A protein surface made largely of loops, with oily side chains beside acidic ones, poses a chemical problem: a binder must cover nonpolar groups without leaving charged ones stripped of both water and partners. The target here, a hydrogenase maturation protease, presents such a surface. All structures and binding outcomes below are predictions, with no affinity measurements behind them.

Target sequence: MGCVNGMIKAIGIGNRLMMDDGIAIEILENLKNNLESMGIQVIIGETDFQSCFHQLKEDDFVIILDAAYSGKAAGSIHLYNLEEVITTYGETGFQHDMSIFDLMRLYSNPLRGCLIGIEAAEAGFGCELSEALKGVFNEICLEVERIICEKVRWFSGYVK

Starting minibinder: MPYPPDDLRDLYFALRVGARFGNDEEVLEAIAEYLQNNYDKMSPKEREQFLSVIDALRERIKQ

Structure prediction before any mutation:
């Protein structure tokens, strides 16, 4: 059968050596067994996002996790539709950094899915999360898992 | 939301670029030099954080 496993992919990007910048990777490593049991492919991309992007296929539903630096409360969760992010991202003032947004704009077939941002408390040198994110890590994992499960049910309902 | 201090910003970007472009030895050397030059001004927590990154980079380079 195998039709479900190739359709939903969860990608964690970030840098484990920069404290909370590794939050998405820590979350996906924690959830990996549960997510895979639901047919979700977990991809730990770290900073090599371009390599991760080449694993994606046209009909995939892609869930991207990343740290957010928007000035909101540490550990808060931001949810964006990828189609909306691509449409509204790309204002002329951005630098030439290769971001997930820039990679999505280069492809002829836009990806479907969502971006889950986890607000960082601190992004300095260090291999561990900040104390602020450590204190709420299990809570963040539960909420991210709930969001992902919701998306899986929604995506599965679409193919009916 | 806290960002890296200005004196660490260049090292932060070097770590991300180096990991992406594969020159971890240059990044390791830069971080080790910063630690050496600033050791007496750093808190014990900051020292341990930098040492842990140095150890992780050394381990990655062995691979």
């Amino acid at each position: 059968m195998g039709c479900v496993n190739g359709m939903i992919k969860a990608i964690g990007i970030g840098n484990r050596l920069m404290m909370d910048d590794g939050i998405a990777i820590e979350i996906l490593e924690n959830l990996k067994n549960n997510l895979e049991s639901m047919g979700i492919q977990v991809i730990i991309g770290e900073t090599d996002f371009q390599s991760c992007f080449h694993q994606l296929k046209e009909d995939d539903f892609v869930i991207i996790l990343d740290a957010a630096y928007s000035g909101k409360a540490a550990g808060s969760i931001h949810l964006y539709n990828l189609e909306e992010v691509i449409t509204t991202y790309g204002e002329t003032g951005f630098q030439h950094d290769m971001s997930i947004f820039d990679l999505m704009r280069l492809y002829s077939n836009p990806l479907r899915g969502c971006l889950i941002g986890i607000e960082a408390a601190e992004a300095g040198f260090g291999c561990e999360l900040s104390e602020a994110l450590k204190g709420v890590f299990n809570e963040i994992c539960l909420e991210v898992e709930r969001i992902i499960c919701e998306k899986v049910r929604w995506f599965s309902g679409y193919v009916k | 939301m806290p960002y890296p201090p200005d004196d660490l910003r260049d090292l932060y970007f070097a770590l991300r670029v180096g990991a992406r472009f594969g020159n971890d030895e240059e990044v390791l050397e830069a971080i080790a030099e910063y630690l050496q030059n600033n050791y007496d001004k750093m808190s014990p927590k900051e020292r341990e954080q930098f040492l842990s990154v140095i150890d992780a980079l050394r381990e990655r380079i062995k691979q």

Every change is in the binder, and each mutant is compared with the parent, the best design so far. The first parent is the starting minibinder, which cannot be reliably placed on the target.

Problem: What follows from changing Q to W at position 49 and R to D at position 60?

Solution: The result is a predicted loss. Helix 3 gains an aromatic ring and reverses a charge, but neither design has a dependable binding mode, so contacts offer no explanation.

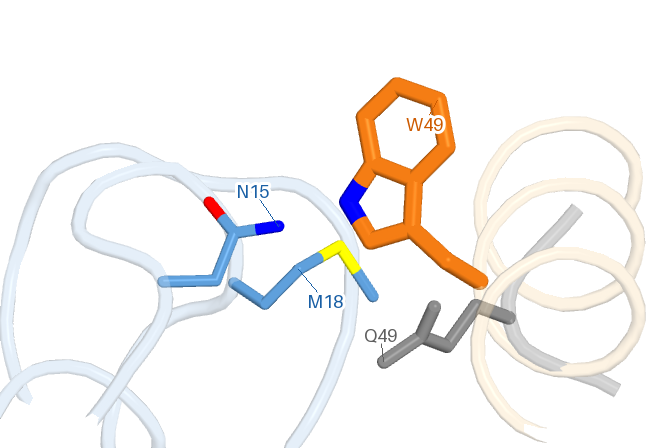
Q to W at position 49 near target N15 and M18, old binder overlaid on the new pose, with the old side chain gray, the new orange and target residues blue. In every panel, a dashed line is a polar contact in that particular model; a bond that most other predictions lack is treated as absent in the text.

Problem: How does the binder fare with L to F at position 11 and R to K at position 16?

Solution: A loss is predicted. These helix 1 changes preserve nonpolar character and positive charge, respectively, and the placement remains uncertain.

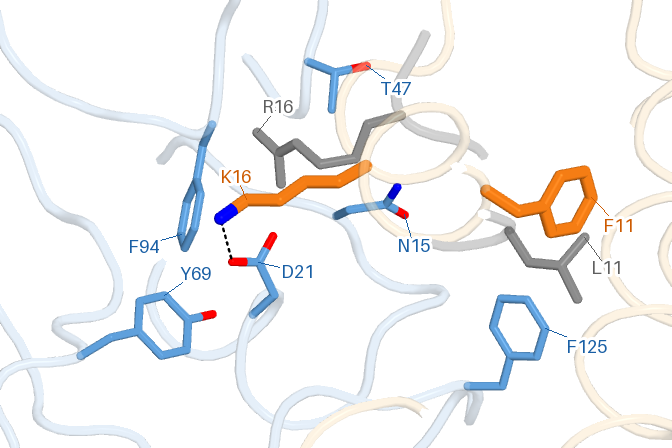
L to F at position 11 and R to K at position 16, with target D21, Y69 and F125.

Problem: What about M to P at position 1 and F to A at position 50?

Solution: This mutant shows a predicted loss. The terminal loop stiffens and helix 3 gives up a ring, with no trustworthy interface to reveal which matters.

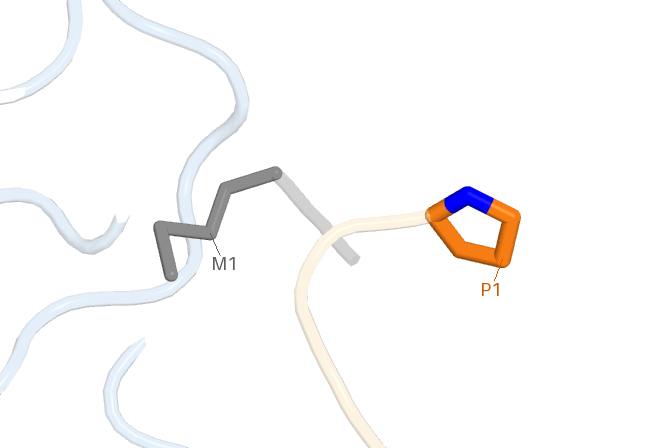
M to P at position 1, old binder overlaid on the new pose, with no target residue close enough to draw.

Problem: What if F to A at position 50 accompanies S to T at position 43?

Solution: The pairing brings a predicted loss. The loop change merely adds a methyl group, which casts suspicion on the missing ring, but the docking is too uncertain to tell.

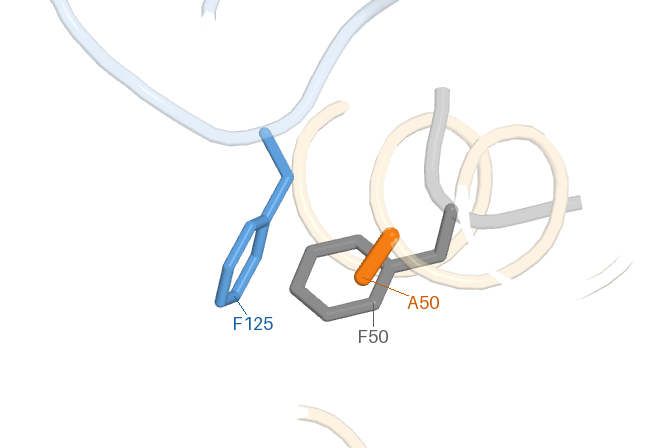
F to A at position 50, with target F125.

Problem: What comes of A to L at position 56 and R to Y at position 60?

Solution: The prediction is a loss. Extra hydrophobic surface on helix 3 leaves the binding mode unresolved, so no contact accounts for it.

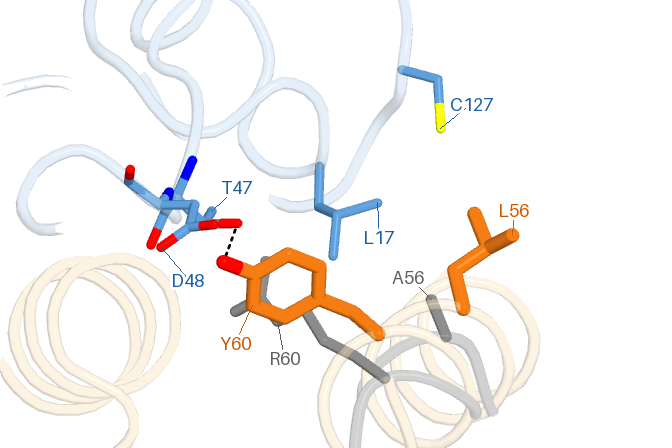
A to L at position 56 and R to Y at position 60 near target L17 and T47, old binder overlaid on the new pose.

Problem: What is the effect of A to L at position 19 and I to L at position 31?

Solution: A large gain is predicted, and this mutant becomes the parent. A defined interface appears: binder L19 on helix 1 rests against target N15 and M18, while binder L31 on helix 2 meets target F125. Leucine reaches farther than alanine and suits helices better than isoleucine, so either change, or both, could be responsible.

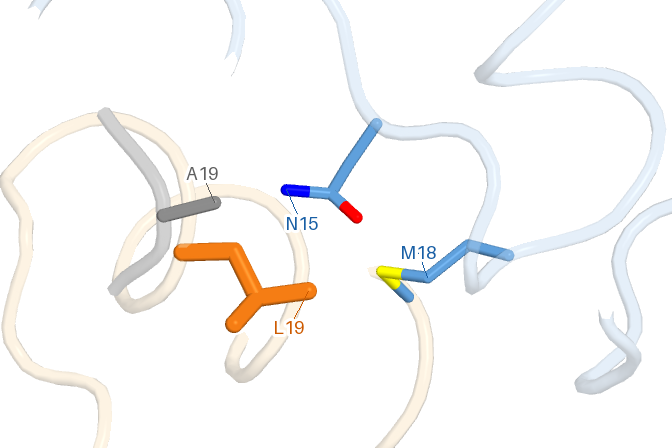
A to L at position 19 near target N15 and M18, old binder overlaid on the new pose.

Problem: How do L to W at position 11 and R to S at position 60 compare?

Solution: They bring a large predicted loss. In the parent, L11 touches target F125 and R60 lies against target T47; the mutant has no reliable placement. Tryptophan may crowd the first contact, while serine may fall short of the second.

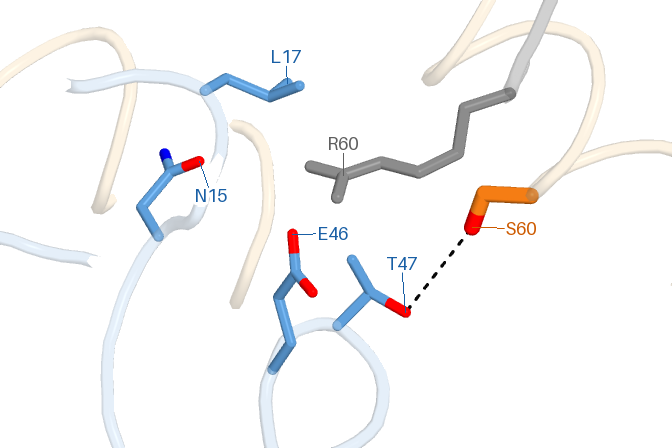
R to S at position 60, with target L17, E46 and T47.

Problem: What happens with F to L at position 13 and Q to Y at position 49?

Solution: The predicted loss is large. Binder F13 lies against target Y69 in the parent, and Q49 only grazes target F125 and G126. The mutant's docking becomes uncertain, perhaps through losing a ring-to-ring contact, though the added tyrosine could also interfere.

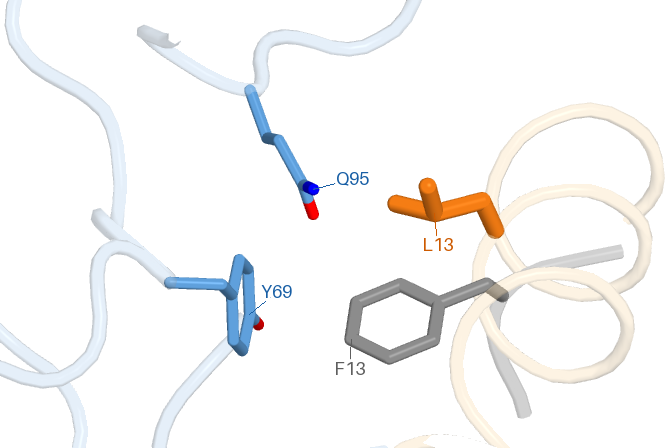
F to L at position 13, with target Y69 and Q95.

Problem: What results from R to A at position 16 and L to F at position 31?

Solution: A large predicted loss follows, and the defined interface disappears. The parent's R16 forms salt bridges with target D21, D66 and D97 and touches target M18 and Y69. Alanine cannot compensate those acids, and the bulkier binder F31 may also fit poorly beside target F125.

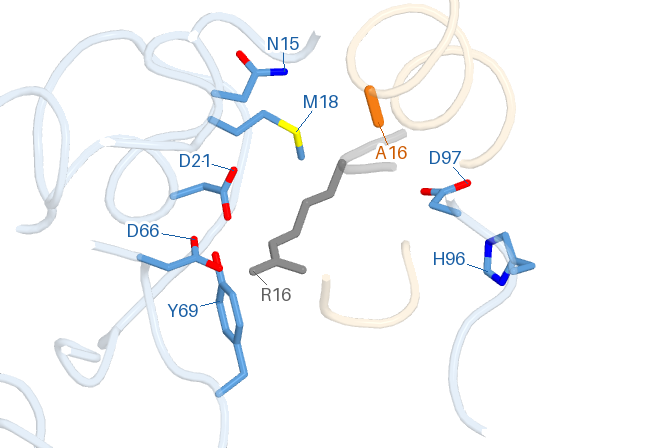
R to A at position 16, with target D21, D66 and D97.

Problem: How does the design respond to R to E at position 20 and F to L at position 50?

Solution: It suffers a large predicted loss. Binder R20 bridges to target D21 and D66, whereas glutamate contacts target F49 instead. Binder L50 still reaches target F125, so the likelier cause is a negative charge brought near an acidic cluster.

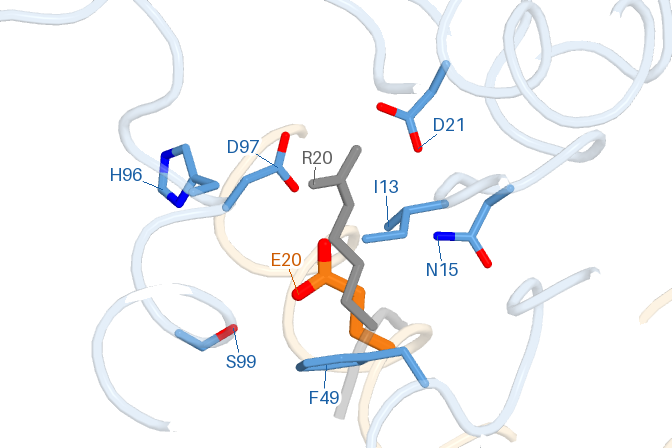
R to E at position 20, with target D21, F49 and D97.

Problem: What do M to A at position 1 and L to V at position 11 do?

Solution: Together they give a predicted loss. The terminus loses its faint contact with target A121 and E122, and binder V11 still meets target F125. However, the binder shifts: its L15 gains target M18, but its Y12 loses hydrogen bonds to target Y69 and the M18 backbone, plausibly the greater cost.

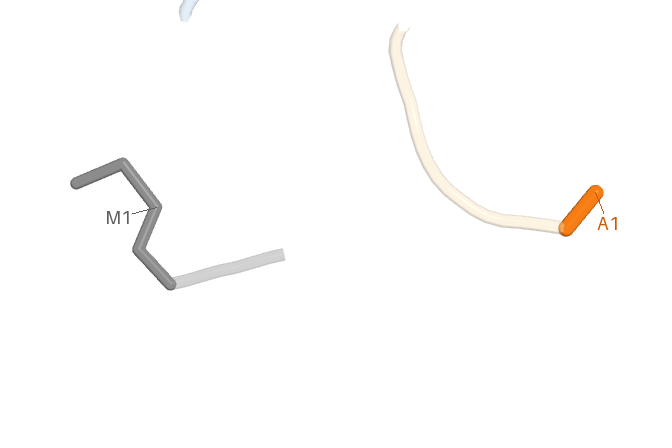
M to A at position 1, old binder overlaid on the new pose, with no target residue close enough to draw.

Problem: What is expected from Y to W at position 3 and R to N at position 20?

Solution: A loss is predicted. Binder W3 trades tyrosine's hydrogen bond to the target Y69 backbone for contact with target Y69 and A123. Binder N20 touches target F49 and forms a backbone hydrogen bond with it, but this apparently does not repay the lost polar contacts, including arginine's salt bridges.

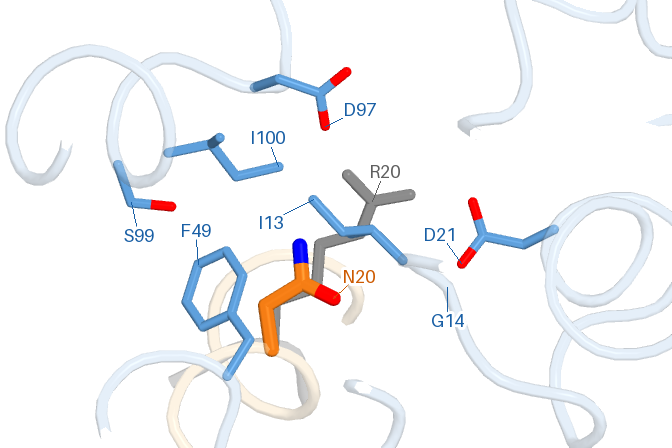
R to N at position 20, with target D21, F49 and D97.

Problem: Where do L to A at position 15 and Q to R at position 49 lead?

Solution: They yield a predicted gain, making this mutant the parent. Binder A15 keeps target F125 and adds target M18, while R49 turns a glancing contact into packing against target M19 and G126. Binder R20 now also reaches target I13, and binder A56 meets target L17. Alanine may let helix 1 settle closer while arginine extends helix 3's reach, but their contributions cannot be separated.

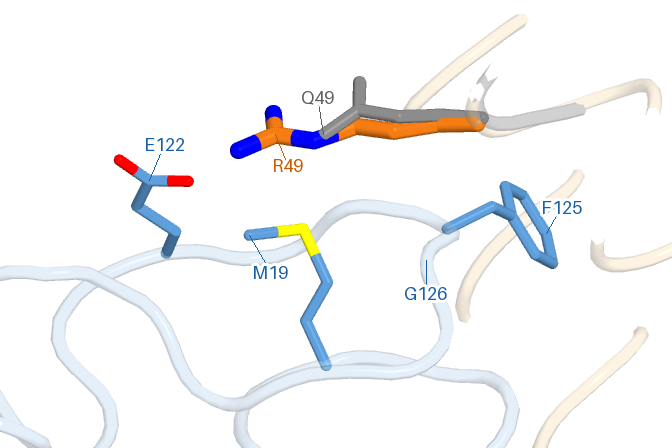
Q to R at position 49, with target M19, E122, F125 and G126.

Problem: What about R to I at position 20 and V to I at position 53?

Solution: The outcome is a large predicted loss, with no dependable docking. Isoleucine cannot reproduce binder R20's salt bridges to target D21 and D66. The parent's V53 nestles among target L17, F125 and G126, where an extra carbon may not fit.

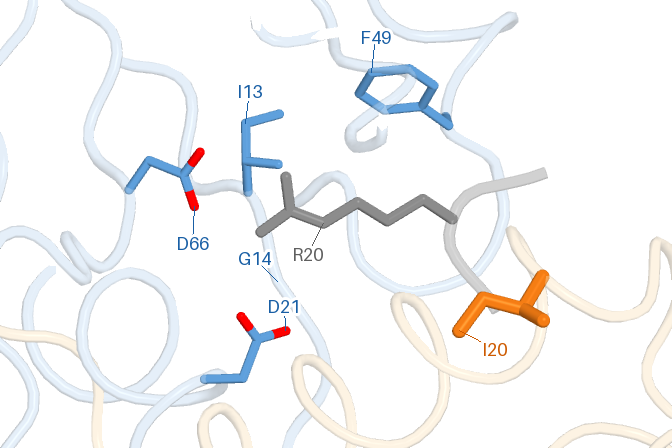
R to I at position 20 near target D21, F49 and D66, with the mutant overlaid on the parent's pose.

Problem: How do L to Y at position 11 and L to I at position 31 fare?

Solution: A large loss is predicted. Binder I31 retains contact with target F125, but Y11 only brushes it, and neighboring Y12 loses its hydrogen bonds to target M18 and Y69. The changes may unseat helix 1.

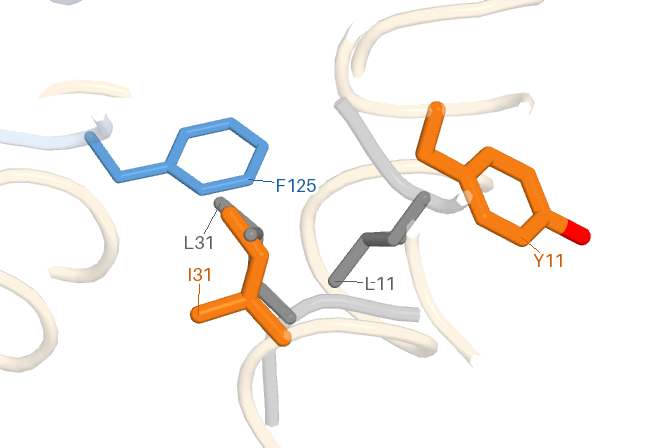
L to Y at position 11 and L to I at position 31 near target F125, old binder overlaid on the new pose.

Problem: What follows from F to H at position 13 and F to A at position 50?

Solution: This is a predicted loss. Binder H13 contacts target H96 instead of Y69, and A50 has no lasting contact where phenylalanine met target F125. Both changes remove packing between aromatic residues, so either could contribute.

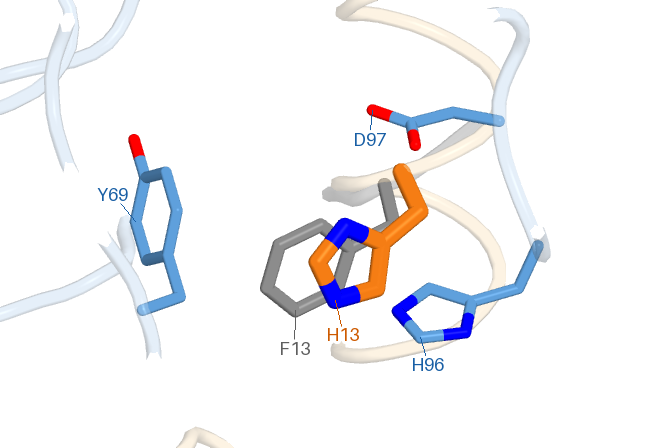
F to H at position 13, with target Y69, H96 and D97.

Problem: What happens with V to L at position 53 and L to K at position 57?

Solution: The mutant takes a large predicted loss and cannot be placed reliably. In the parent, both residues cover target L17. Leucine may overfill valine's space, and lysine brings a charge to a nonpolar contact.

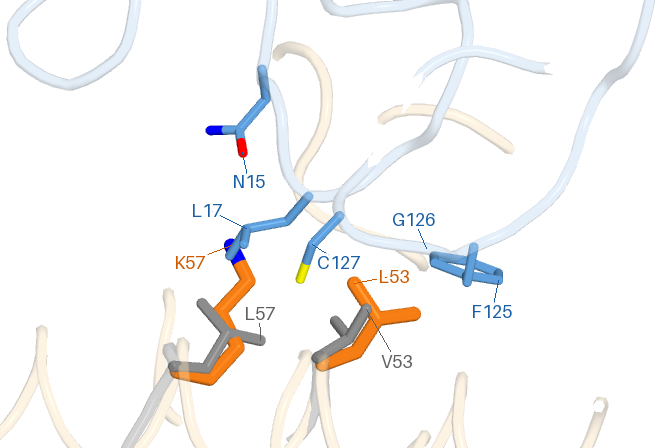
V to L at position 53 and L to K at position 57 near target L17, F125 and G126, with the mutant overlaid on the parent's pose.

Problem: What results from F to L at position 13 and L to F at position 31?

Solution: The prediction is a large loss. Binder L13 fails to hold target Y69, although F31 still meets target F125. Binder Y12 loses its hydrogen bond to target M18, and binder A15 leaves target F125. New contacts from binder Y3, R20 and R49 apparently cannot offset these disturbances along helix 1.

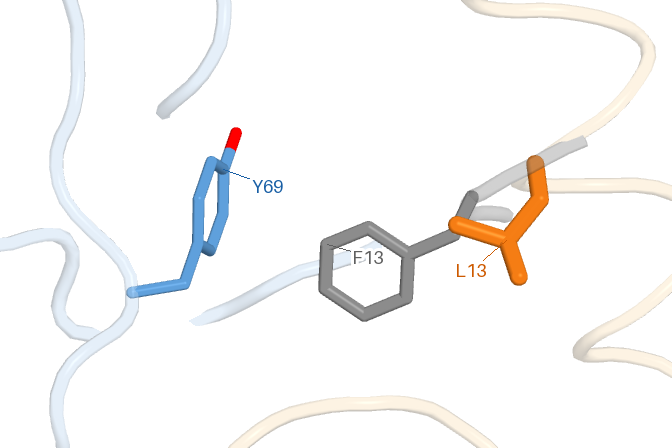
F to L at position 13, with target Y69.

The best design carries L15 changed to A, A19 to L, I31 to L and Q49 to R. It shows a large predicted gain over the start and a confidently modelled interface.

Final sequence: MPYPPDDLRDLYFAARVGLRFGNDEEVLEALAEYLQNNYDKMSPKERERFLSVIDALRERIKQ

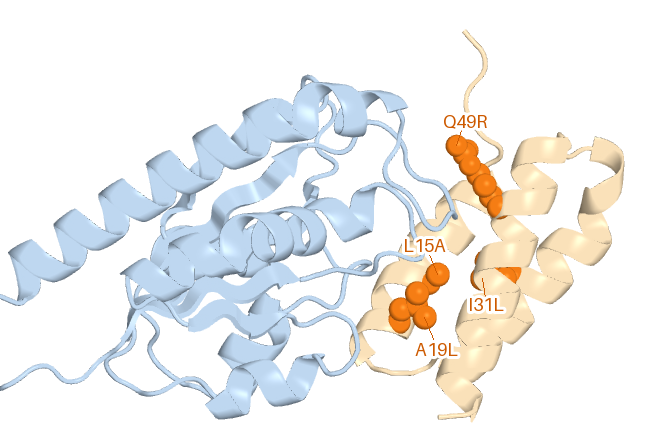
The final complex, with the target pale blue, the binder pale orange and side chains that differ from the start as orange spheres.

Because changes came in pairs, individual preferences are inferences. On helix 1, the predictions favor arginines at binder positions 16 and 20, facing the acidic cluster of target D21, D66 and D97. They also favor tyrosine at 12, hydrogen bonding to target Y69 and the M18 backbone, phenylalanine at 13 against target Y69, and a small alanine at 15 with leucine at 19 beside target M18. Binder V17 and F21, never varied, cover target M98.

Around target F125, the predictions favor a fitted nonpolar cluster: leucines at binder positions 8, 11 and 31, phenylalanine at 50 and valine at 53. Binder A56 and L57 cover target L17, while the long arginines at 49 and 60 reach target M19 and T47, respectively. The predictions argue against removing or reversing positive charge near the acids, giving up the rings at 13 and 50, adding bulk at 11, 31 or 53, and putting a charge at 57.